# Reading a Nanobody Interface on a STAS Domain, One Mutation at a Time

The target here is a STAS domain-containing protein from Pseudomonas, and the site is a chemical patchwork. One strand offers I4, H5, S6 and E8, with F13 on another. Beside them runs a helix carrying Q28, L29, D31, E32, A35 and V36, followed by G39 and H40. A binder must cover greasy patches while dealing with acids scattered among them.

The target: MSEIHSREEAGRFIAAVQGELNIYSAAQLKDELLAVLGGHQQLDIDLGGVEDFDSSGVQILLMLKREAQRQGRSLTFTQHAPSVREVLDLLNLVAELGDPLVIPLDAAGDRP

The binder is a nanobody, numbered sequentially along the chain shown, not by an antibody scheme. In its starting form, CDR2 does much of the work: L54 and L55 pack on the target's I4, and their backbones hydrogen-bond to E32. In CDR3, W95 packs on A35 and R98 forms a salt bridge with D31. V33 in CDR1 leans on D31 and E32.

The starting binder: EVQLVESGGGLVQAGGSLRLSCVASGITVSTAVLAWYRQPPGNERDWVATIGRLLIAYADSVKGRFTVSRDNAKNTLYLQMNSLEPEDTATYYCWDGRYDIWGQGTLVTVSS

Co-folded model of the target and the binder:
């Protein structure tokens, strides 16, 4: 099950992905996140709520980055959940998809 | 052919309410990713709200006052606007994010 929750902070629009970002949810999430990207010059995609992430999820993140660049829009992935970090580390994609990947040491212990 | 036709705009006093409609053809509203935008006179087009299967999101300026919804049987997207303010004066557009198709717009004027 996947959801997208939105908020604004300091003039930036934030789309938070909750739950699955995998082969079962990828096509729908792609369509909805692309629609959000088209409505905002600056978009943050918060990955902190992603519980299940696979190679289909990686393809969606790469596609979103490419599309943002093509449209001249700013897109940043933030708050990478452990499930996302593990896959990105395994595939050596932290540079491409880790954007300001900042994981405070004590925050890793505080996550419920 | 995908077409979106807005209606329901008009003149309303501040504090009043209006419901805008967007009748779709060539797409199925229940599976689409649709949005409302508005363009105040002499200004750029601003995002108002988005509805898809995974997301319902609102711009901060309209949260709590506007509600986006859809009627799948009538293939229609709605925007219920309550507690209208003069700053809500704009031409309101319906948009399909998959096909990048816009309606022709419906003018809303909010007088003080």
């Amino acid at each position: 099950m996947s959801e997208i929750h939105s908020r604004e902070e300091a003039g930036r629009f934030i789309a938070a992905v909750q739950g699955e970002l995998n082969i079962y949810s990828a096509a729908q999430l792609k369509d909805e996140l692309l629609a959000v990207l088209g409505g905002h010059q600056q978009l943050d995609i918060d990955l902190g709520g992603v519980e299940d992430f696979d190679s289909s999820g990686v393809q969606i993140l790469l596609m979103l980055k490419r599309e943002a660049q093509r449209q001249g829009r700013s897109l940043t992935f933030t708050q990478h959940a452990p499930s996302v970090r593990e896959v990105l580390d395994l595939l050596n994609l932290v540079a491409e998809l880790g954007d300001p990947l900042v994981i405070p040491l004590d925050a890793a212990g505080d996550r419920p | 052919e995908v077409q979106l036709v807005e209606s329901g705009g008009g003149l309303v006093q501040a504090g009043g309410s209006l419901r805008l409609s967007c009748v779709a053809s060539g797409i199925t509203v229940s599976t689409a990713v649709l949005a409302w935008y508005r363009q105040p006179p002499g200004n750029e087009r601003d995002w108002v709200a988005t509805i898809g299967r995974l997301l319902i999101a609102y711009a901060d300026s309209v949260k709590g006052r506007f509600t986006v919804s859809r009627d799948n049987a009538k293939n229609t997207l709605y925007l219920q606007m309550n507690s209208l303010e003069p700053e809500d004066t704009a031409t309101y557009y319906c948009w399909d994010g998959r096909y990048d198709i816009w309606g022709q717009g419906t003018l809303v004027t909010v007088s003080s």

All structures and binding changes below come from a computational model; none was measured. Each candidate modifies the best design so far, and its mutations are kept only if it is predicted to bind better.

## 1. G52P

G52 sits in CDR2, where it makes only slight contact with the target's E32. The mutation swaps the most flexible residue for the most rigid.

The binder bearing G52P is predicted to stick to the target far worse than the best design so far, so G52 stays. The model finds no placement it trusts for this variant. A likely reason is that proline's stiff ring doesn't suit the backbone this loop needs.

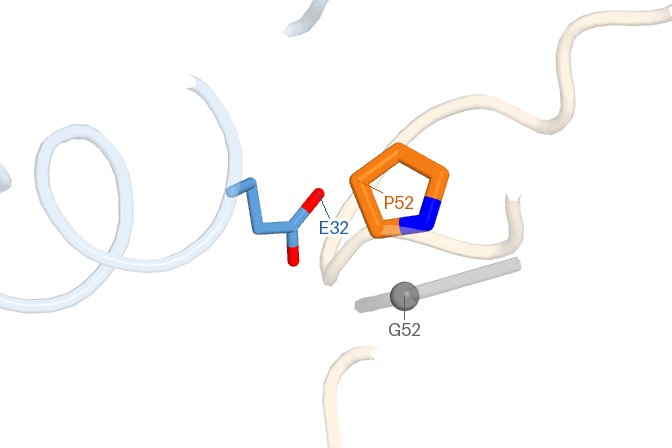
G52P in CDR2 near the target's E32, with the old side chain in gray, the new one in orange and the target in blue. Each close-up shows one of several predicted models, with close polar atoms joined by dashes; some don't hold up in repeat predictions, and the text doesn't count them.

## 2. V33K/L55F

Two binder residues change together. V33, in CDR1, packs on the target's D31 and E32; L55, in CDR2, packs on I4 and hydrogen-bonds to E32 through its backbone. Lysine brings a positive charge near two acids, and phenylalanine brings a bulky ring.

Probably, V33K/L55F leaves the binder holding the target far less tightly, and neither mutation is kept. The predicted pose is too uncertain to read contacts from. Opposite charges near D31 and E32 evidently aren't enough to rescue the pair, but this candidate can't say which mutation does the harm.

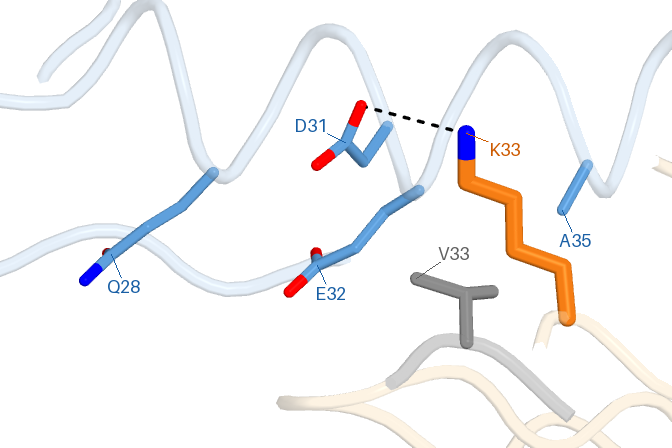
V33K in CDR1, with the target's Q28, D31, E32 and A35.

## 3. Y58F

Y58, at the end of CDR2, just grazes the target's S6. Phenylalanine keeps the aromatic ring and drops the hydroxyl.

So here's the deal with the Y58F variant: it is predicted to bind the target better, and it becomes the best design so far. Oddly, F58 has no lasting contact with the target at all. The contacts don't explain the gain; perhaps burying one less polar group helps.

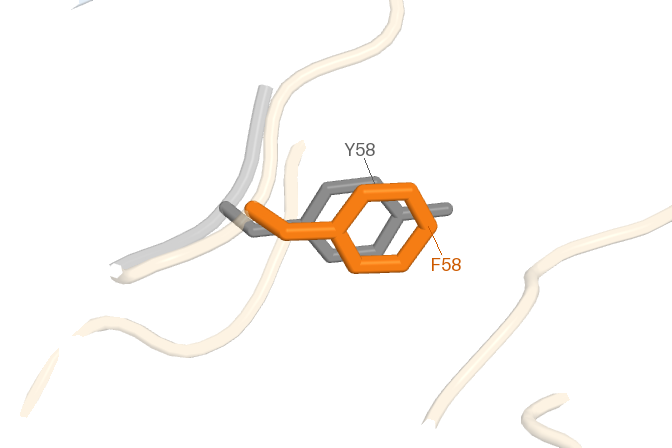
Y58F in CDR2, with no target residue close enough to be drawn.

## 4. L55Q

Back to L55, whose side chain packs on the target's I4 while its backbone hydrogen-bonds to E32. Glutamine is of similar size but polar.

The L55Q binder is expected to stick to the target far worse than the best design so far, so leucine stays. On paper the contacts look healthy: Q55 still packs on I4 and hydrogen-bonds to S6 and E32. The likely catch is the cost of placing a polar side chain against a greasy surface, which those bonds may not repay.

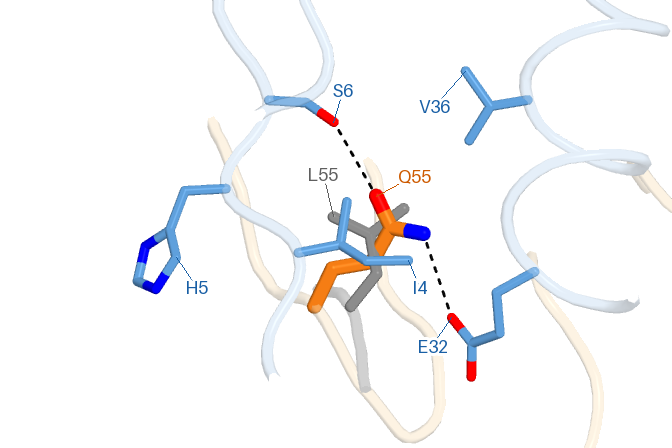
L55Q in CDR2, with the target's I4, H5, S6, E32 and V36.

## 5. L55S

The same leucine, with the same contacts to I4 and E32, now becomes serine, which is both small and polar.

Probably, L55S leaves the binder gripping the target far less tightly, and it is dropped. The model can't settle on how this variant sits. Serine offers little greasy surface to cover I4, which plausibly accounts for the loss.

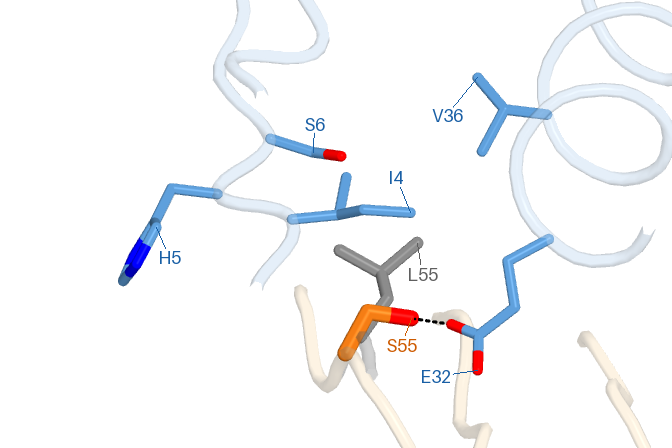
L55S in CDR2, with the target's I4, H5, S6, E32 and V36.

## 6. T50I

T50 opens CDR2 and has no steady contact with the target. Isoleucine is larger and fully greasy.

So here's the deal with the T50I variant: the model has it binding the target better, and I50 is carried forward alongside F58. The new side chain packs on the target's V36, while R98 stops packing on D31. Greasy against greasy is probably a good trade here.

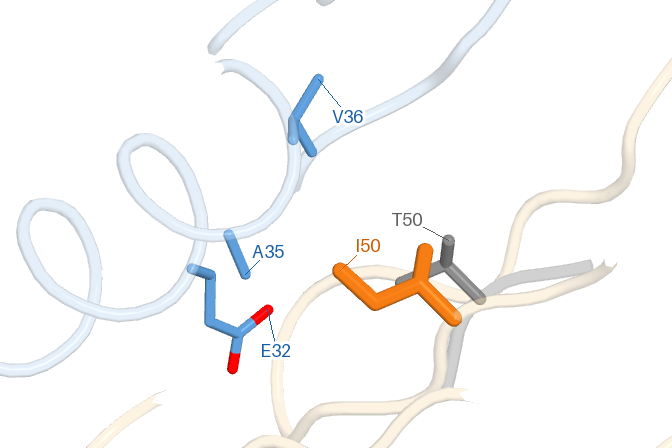
T50I in CDR2, with the target's E32, A35 and V36.

## 7. L54V/L55P

This candidate changes neighbors. L54 packs on the target's S2, I4, Q28, L29 and E32, and its backbone hydrogen-bonds to I4 and E32. L55 packs on I4, with a backbone bond to E32. Valine is a shorter greasy residue; proline is a rigid one.

The binder with L54V/L55P is predicted to stick to the target worse than the best design so far, and both leucines return. V54 now packs on E3 alone, and P55 hardly meets I4. W47 and I56 pick up new contacts, but R53 and D60 lose some of theirs. A smaller side chain and a stiffer backbone may both contribute; the pair can't be untangled.

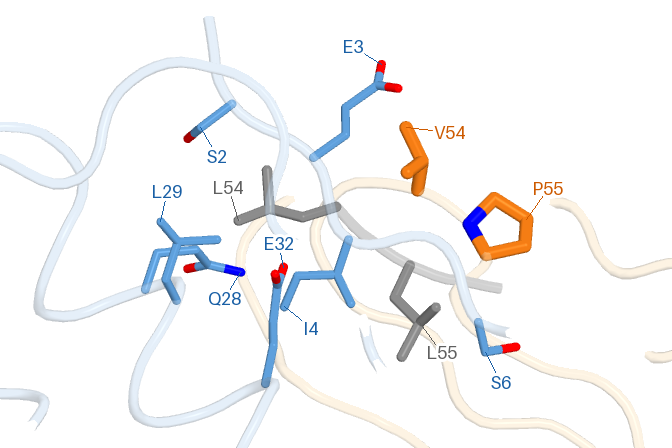
L54V/L55P in CDR2, with the target's S2, E3, I4, S6, Q28, L29 and E32.

## 8. A57G/G97Y

One mutation falls in each of two loops. A57, in CDR2, brushes the target's S6 and F13. G97, in CDR3, has no steady contact. The first mutation removes a methyl group; the second adds a large aromatic side chain where there was none.

Probably, A57G/G97Y leaves the binder holding the target far more tightly, and both mutations are kept. Y97 packs on the target's A35, V36, G39 and H40 and hydrogen-bonds to H40, while G57 only grazes S6. The whole binder also shifts: V33 now reaches A35, and W47 trades H40 for R7 and E8. Tyrosine's mix of ring and hydroxyl suits this mixed patch, though the pair alone can't divide the credit.

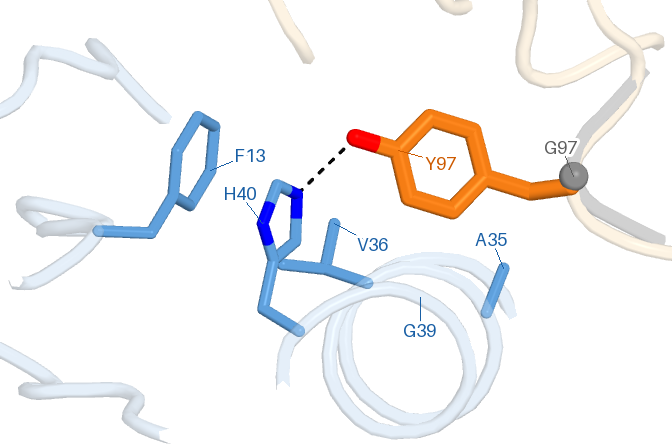
G97Y in CDR3, with the target's F13, A35, V36, G39 and H40.

## 9. Y97P

Y97 in CDR3 packs on the target's A35, V36, G39 and H40 and hydrogen-bonds to H40. Proline is smaller, rigid and not aromatic.

So here's the deal with the Y97P variant: it is modelled as binding the target far worse, so tyrosine stays. P97 keeps only its packing on A35, and L55 stops packing on E32. Losing the big aromatic surface is the likely cause.

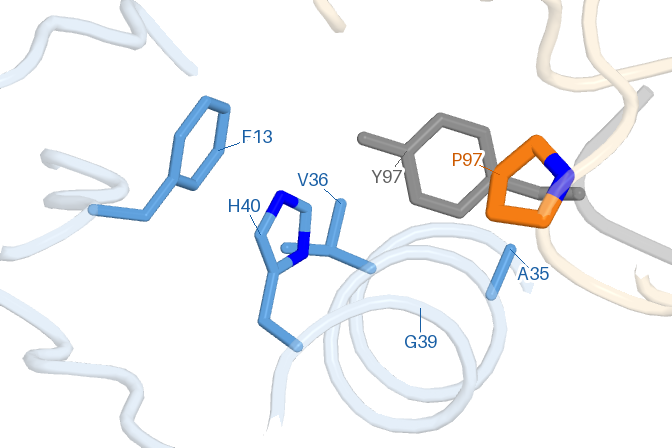
Y97P in CDR3, with the target's F13, A35, V36, G39 and H40.

## 10. L55F

In the shifted pose, L55 packs on the target's I4, E32 and V36 and keeps its backbone bond to E32. Here phenylalanine is tried at this position by itself.

The L55F binder is predicted to stick to the target far worse than the best design so far, and leucine is retained. No trustworthy pose emerges. Since phenylalanine is greasy too, the trouble is probably its bulk.

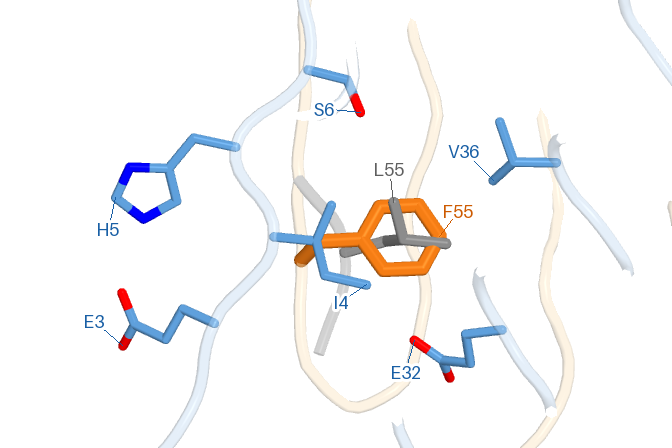
L55F in CDR2, with the target's E3, I4, H5, S6, E32 and V36.

## 11. I56V

I56 pairs its backbone with the backbones of the target's I4 and S6. Valine trims the side chain by one carbon.

Probably, I56V leaves the binder holding the target about as tightly as before, so isoleucine stays by default. The backbone bonds to I4 and S6 are unchanged, which fits a position where the backbone matters more than the side chain.

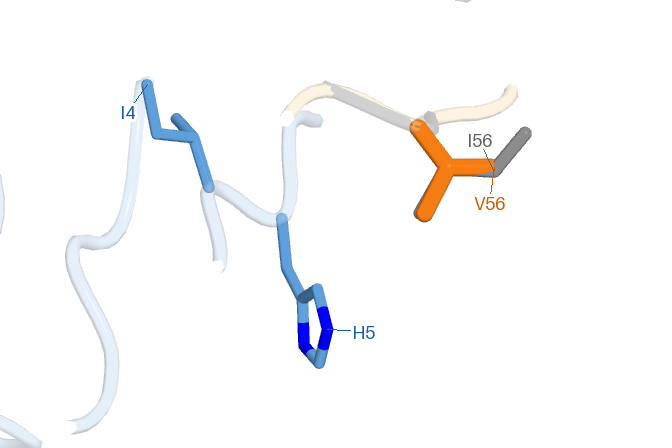
I56V in CDR2, with the target's I4 and H5.

## 12. Y97H

Y97 is tested again, with its packing on A35, V36, G39 and H40 and its hydrogen bond to H40. Histidine is also a polar aromatic, but a smaller one.

So here's the deal with the Y97H variant: it is predicted to bind the target far worse, and it is set aside. H97 packs on A35 alone. Nearby, I50 loses F13 and L55 loses its packing on E32. Histidine's ring is probably too small and too polar to replace tyrosine's.

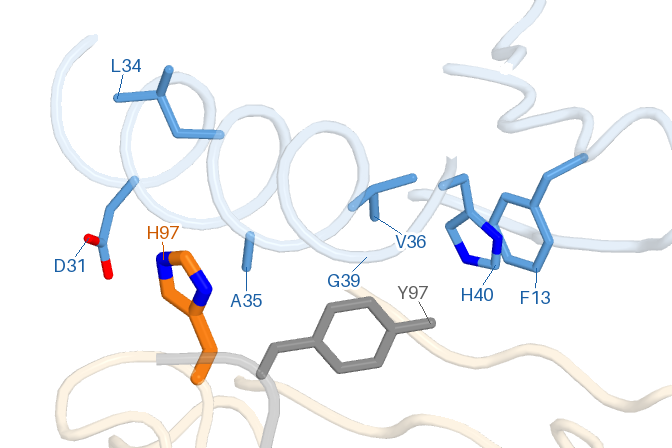
Y97H in CDR3, with the target's F13, D31, L34, A35, V36, G39 and H40.

## 13. I56M/G57L

I56 holds the target's I4 and S6 through backbone bonds, and G57 beside it lightly touches S6. Methionine is longer and more flexible; leucine puts a sizable side chain where there was none.

The binder bearing I56M/G57L is expected to stick to the target far worse than the best design so far, and neither mutation is kept. M56 has no steady contact, while L57 packs on H5 and S6. The binder shifts, and V33 loses A35 while W47 loses R7 and E8. The added bulk may force that move, but two mutations are in play.

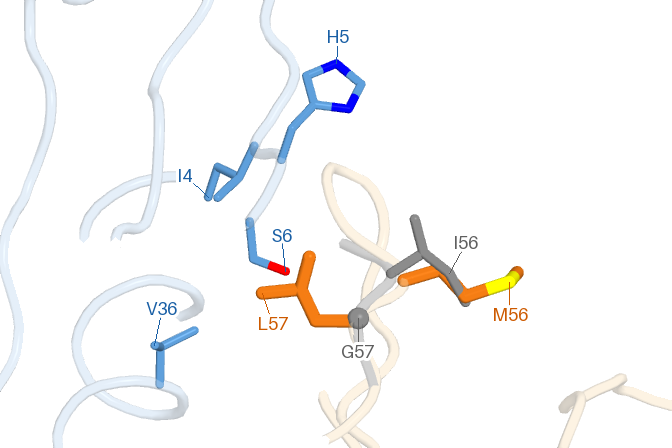
I56M/G57L in CDR2, with the target's I4, H5, S6 and V36.

## 14. L54I

L54 packs on the target's I4, Q28 and L29, and its backbone bonds to I4 and E32. Isoleucine has the same size and greasiness, but a different shape.

Probably, L54I leaves the binder holding the target just as tightly, so leucine stays. I54 reproduces every one of those contacts, though L55 next door no longer packs on E32. Like for like seems a fair summary.

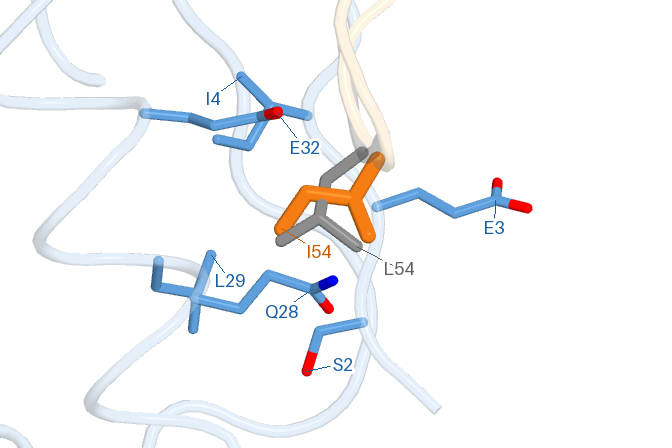
L54I in CDR2, with the target's S2, E3, I4, Q28, L29 and E32.

## 15. G57L

This time G57, with its light touch on S6, is changed to leucine while I56 is left alone.

So here's the deal with the G57L variant: it is predicted to bind the target far worse, and glycine remains. L57 gains packing on H5, S6 and V36, yet the binder shifts again, and V33 and W47 lose the same contacts as before. So G57L is enough by itself for a large predicted loss, probably because a bulky side chain doesn't fit here without displacing the rest.

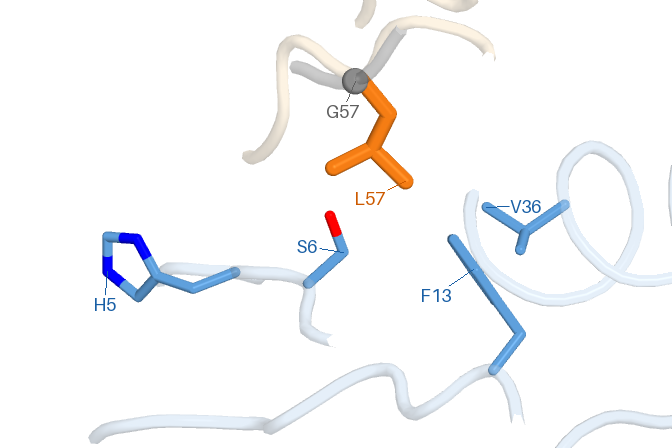
G57L in CDR2, with the target's H5, S6, F13 and V36.

## 16. L54M

L54, packed on I4, Q28 and L29 with backbone bonds to I4 and E32, now becomes methionine: still greasy, but longer and more flexible.

The L54M binder is predicted to stick to the target about as well as the best design so far, so leucine is left in place. M54 packs on S2, Q28 and L29 and keeps both backbone bonds, while L55 loses its contacts with E32. Similar greasy character probably keeps the balance.

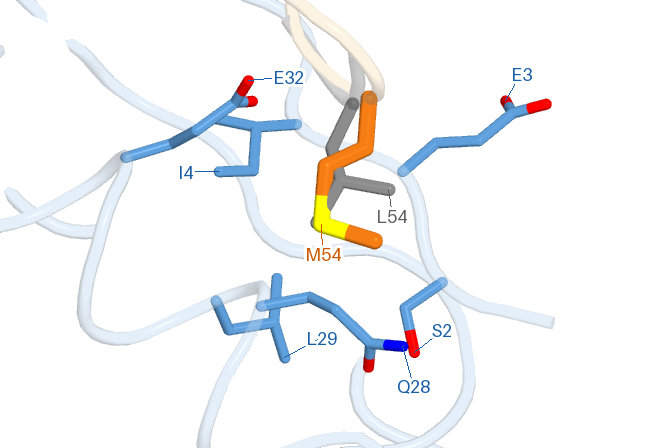
L54M in CDR2, with the target's S2, E3, I4, Q28, L29 and E32.

## 17. V33I

V33 packs on the target's E32 and A35. Isoleucine adds a single carbon.

Probably, V33I leaves the binder holding the target far less tightly, and valine stays. I33 itself gains a contact with D31, but its neighbors rearrange: W47 loses E8, I50 swaps F13 for A35, and L54 stops packing on I4. There may be no room for the extra carbon, though the contacts alone hardly explain so large a drop.

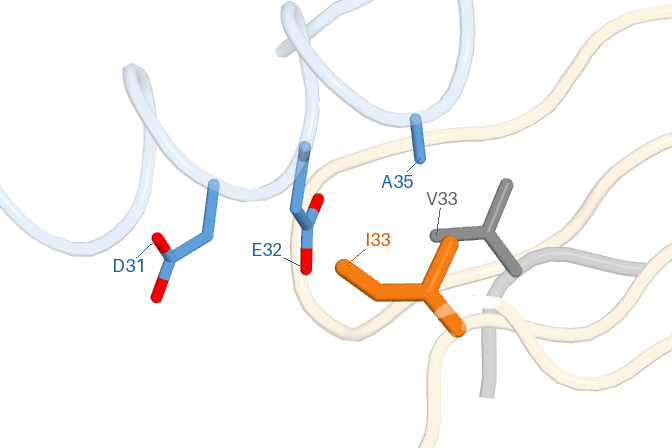
V33I in CDR1, with the target's D31, E32 and A35.

## 18. I50L

I50 packs on the target's F13. Leucine has the same atoms, branched differently.

So here's the deal with the I50L variant: it is predicted to bind the target far worse, and isoleucine is kept. The model offers no pose worth trusting. With size and greasiness equal, side-chain shape is the likeliest culprit.

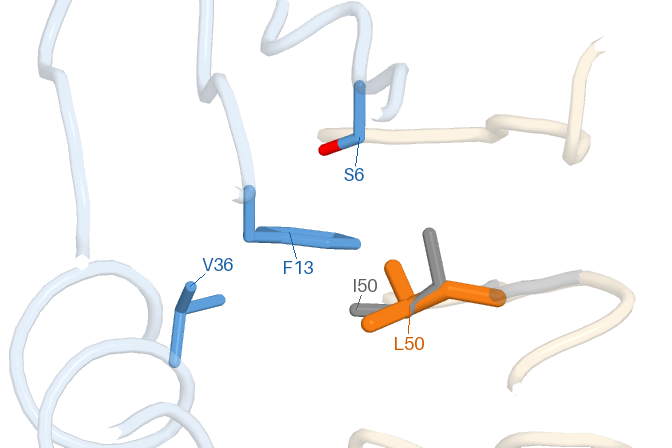
I50L in CDR2, with the target's S6, F13 and V36.

## The best design overall

The best design overall is the one from candidate 8, carrying Y58F, T50I, A57G and G97Y. It is predicted to bind far better than the starting binder, with a confidently modelled interface.

The final binder: EVQLVESGGGLVQAGGSLRLSCVASGITVSTAVLAWYRQPPGNERDWVAIIGRLLIGFADSVKGRFTVSRDNAKNTLYLQMNSLEPEDTATYYCWDYRYDIWGQGTLVTVSS

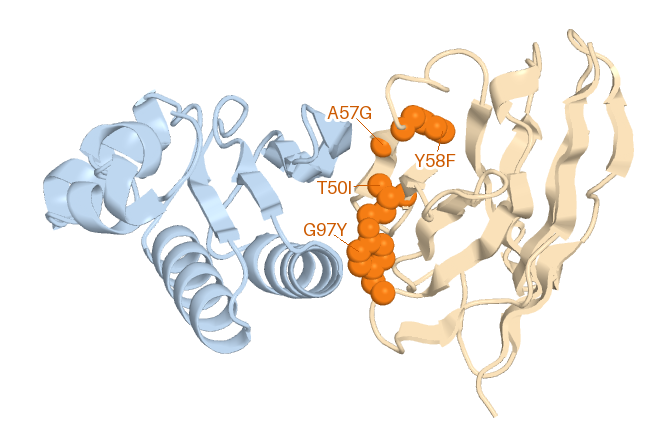
The whole final complex, with the target in pale blue, the binder in pale orange and the changed side chains as orange spheres.

## What this target wants from a binder

The predictions favor a snug, greasy CDR2 backed by one large aromatic in CDR3. Position 55 is the strictest: leucine fits against I4 and V36, while glutamine, serine and phenylalanine are each predicted to cost a lot. Position 54 wants a greasy side chain too, but is relaxed about which, since isoleucine and methionine match leucine. Position 50 favors isoleucine over both threonine and leucine, so shape counts there as well as greasiness.

At 97, tyrosine covers A35, V36, G39 and H40, and neither proline nor histidine replaces it. It arrived with A57G, so its exact share of that gain is unknown. Position 57 should stay small: leucine does badly, though glycine was never compared with alanine by itself. Position 56 works mainly through its backbone and accepts valine. Position 33 favors valine over isoleucine; lysine was tried only alongside L55F, itself harmful in a later test, so its own effect is open. Phenylalanine at 58 is favored for reasons the contacts don't show.

R98 keeps its salt bridge with D31 and W47 packs on R7, E8 and F13, but neither was varied, so their importance is only inferred. What to avoid is clearer: proline at 52, polar or oversized side chains at 55, and bulk at 57. A new contact is no guarantee either, as L55Q, G57L and V33I all gain some and are still predicted to bind far worse.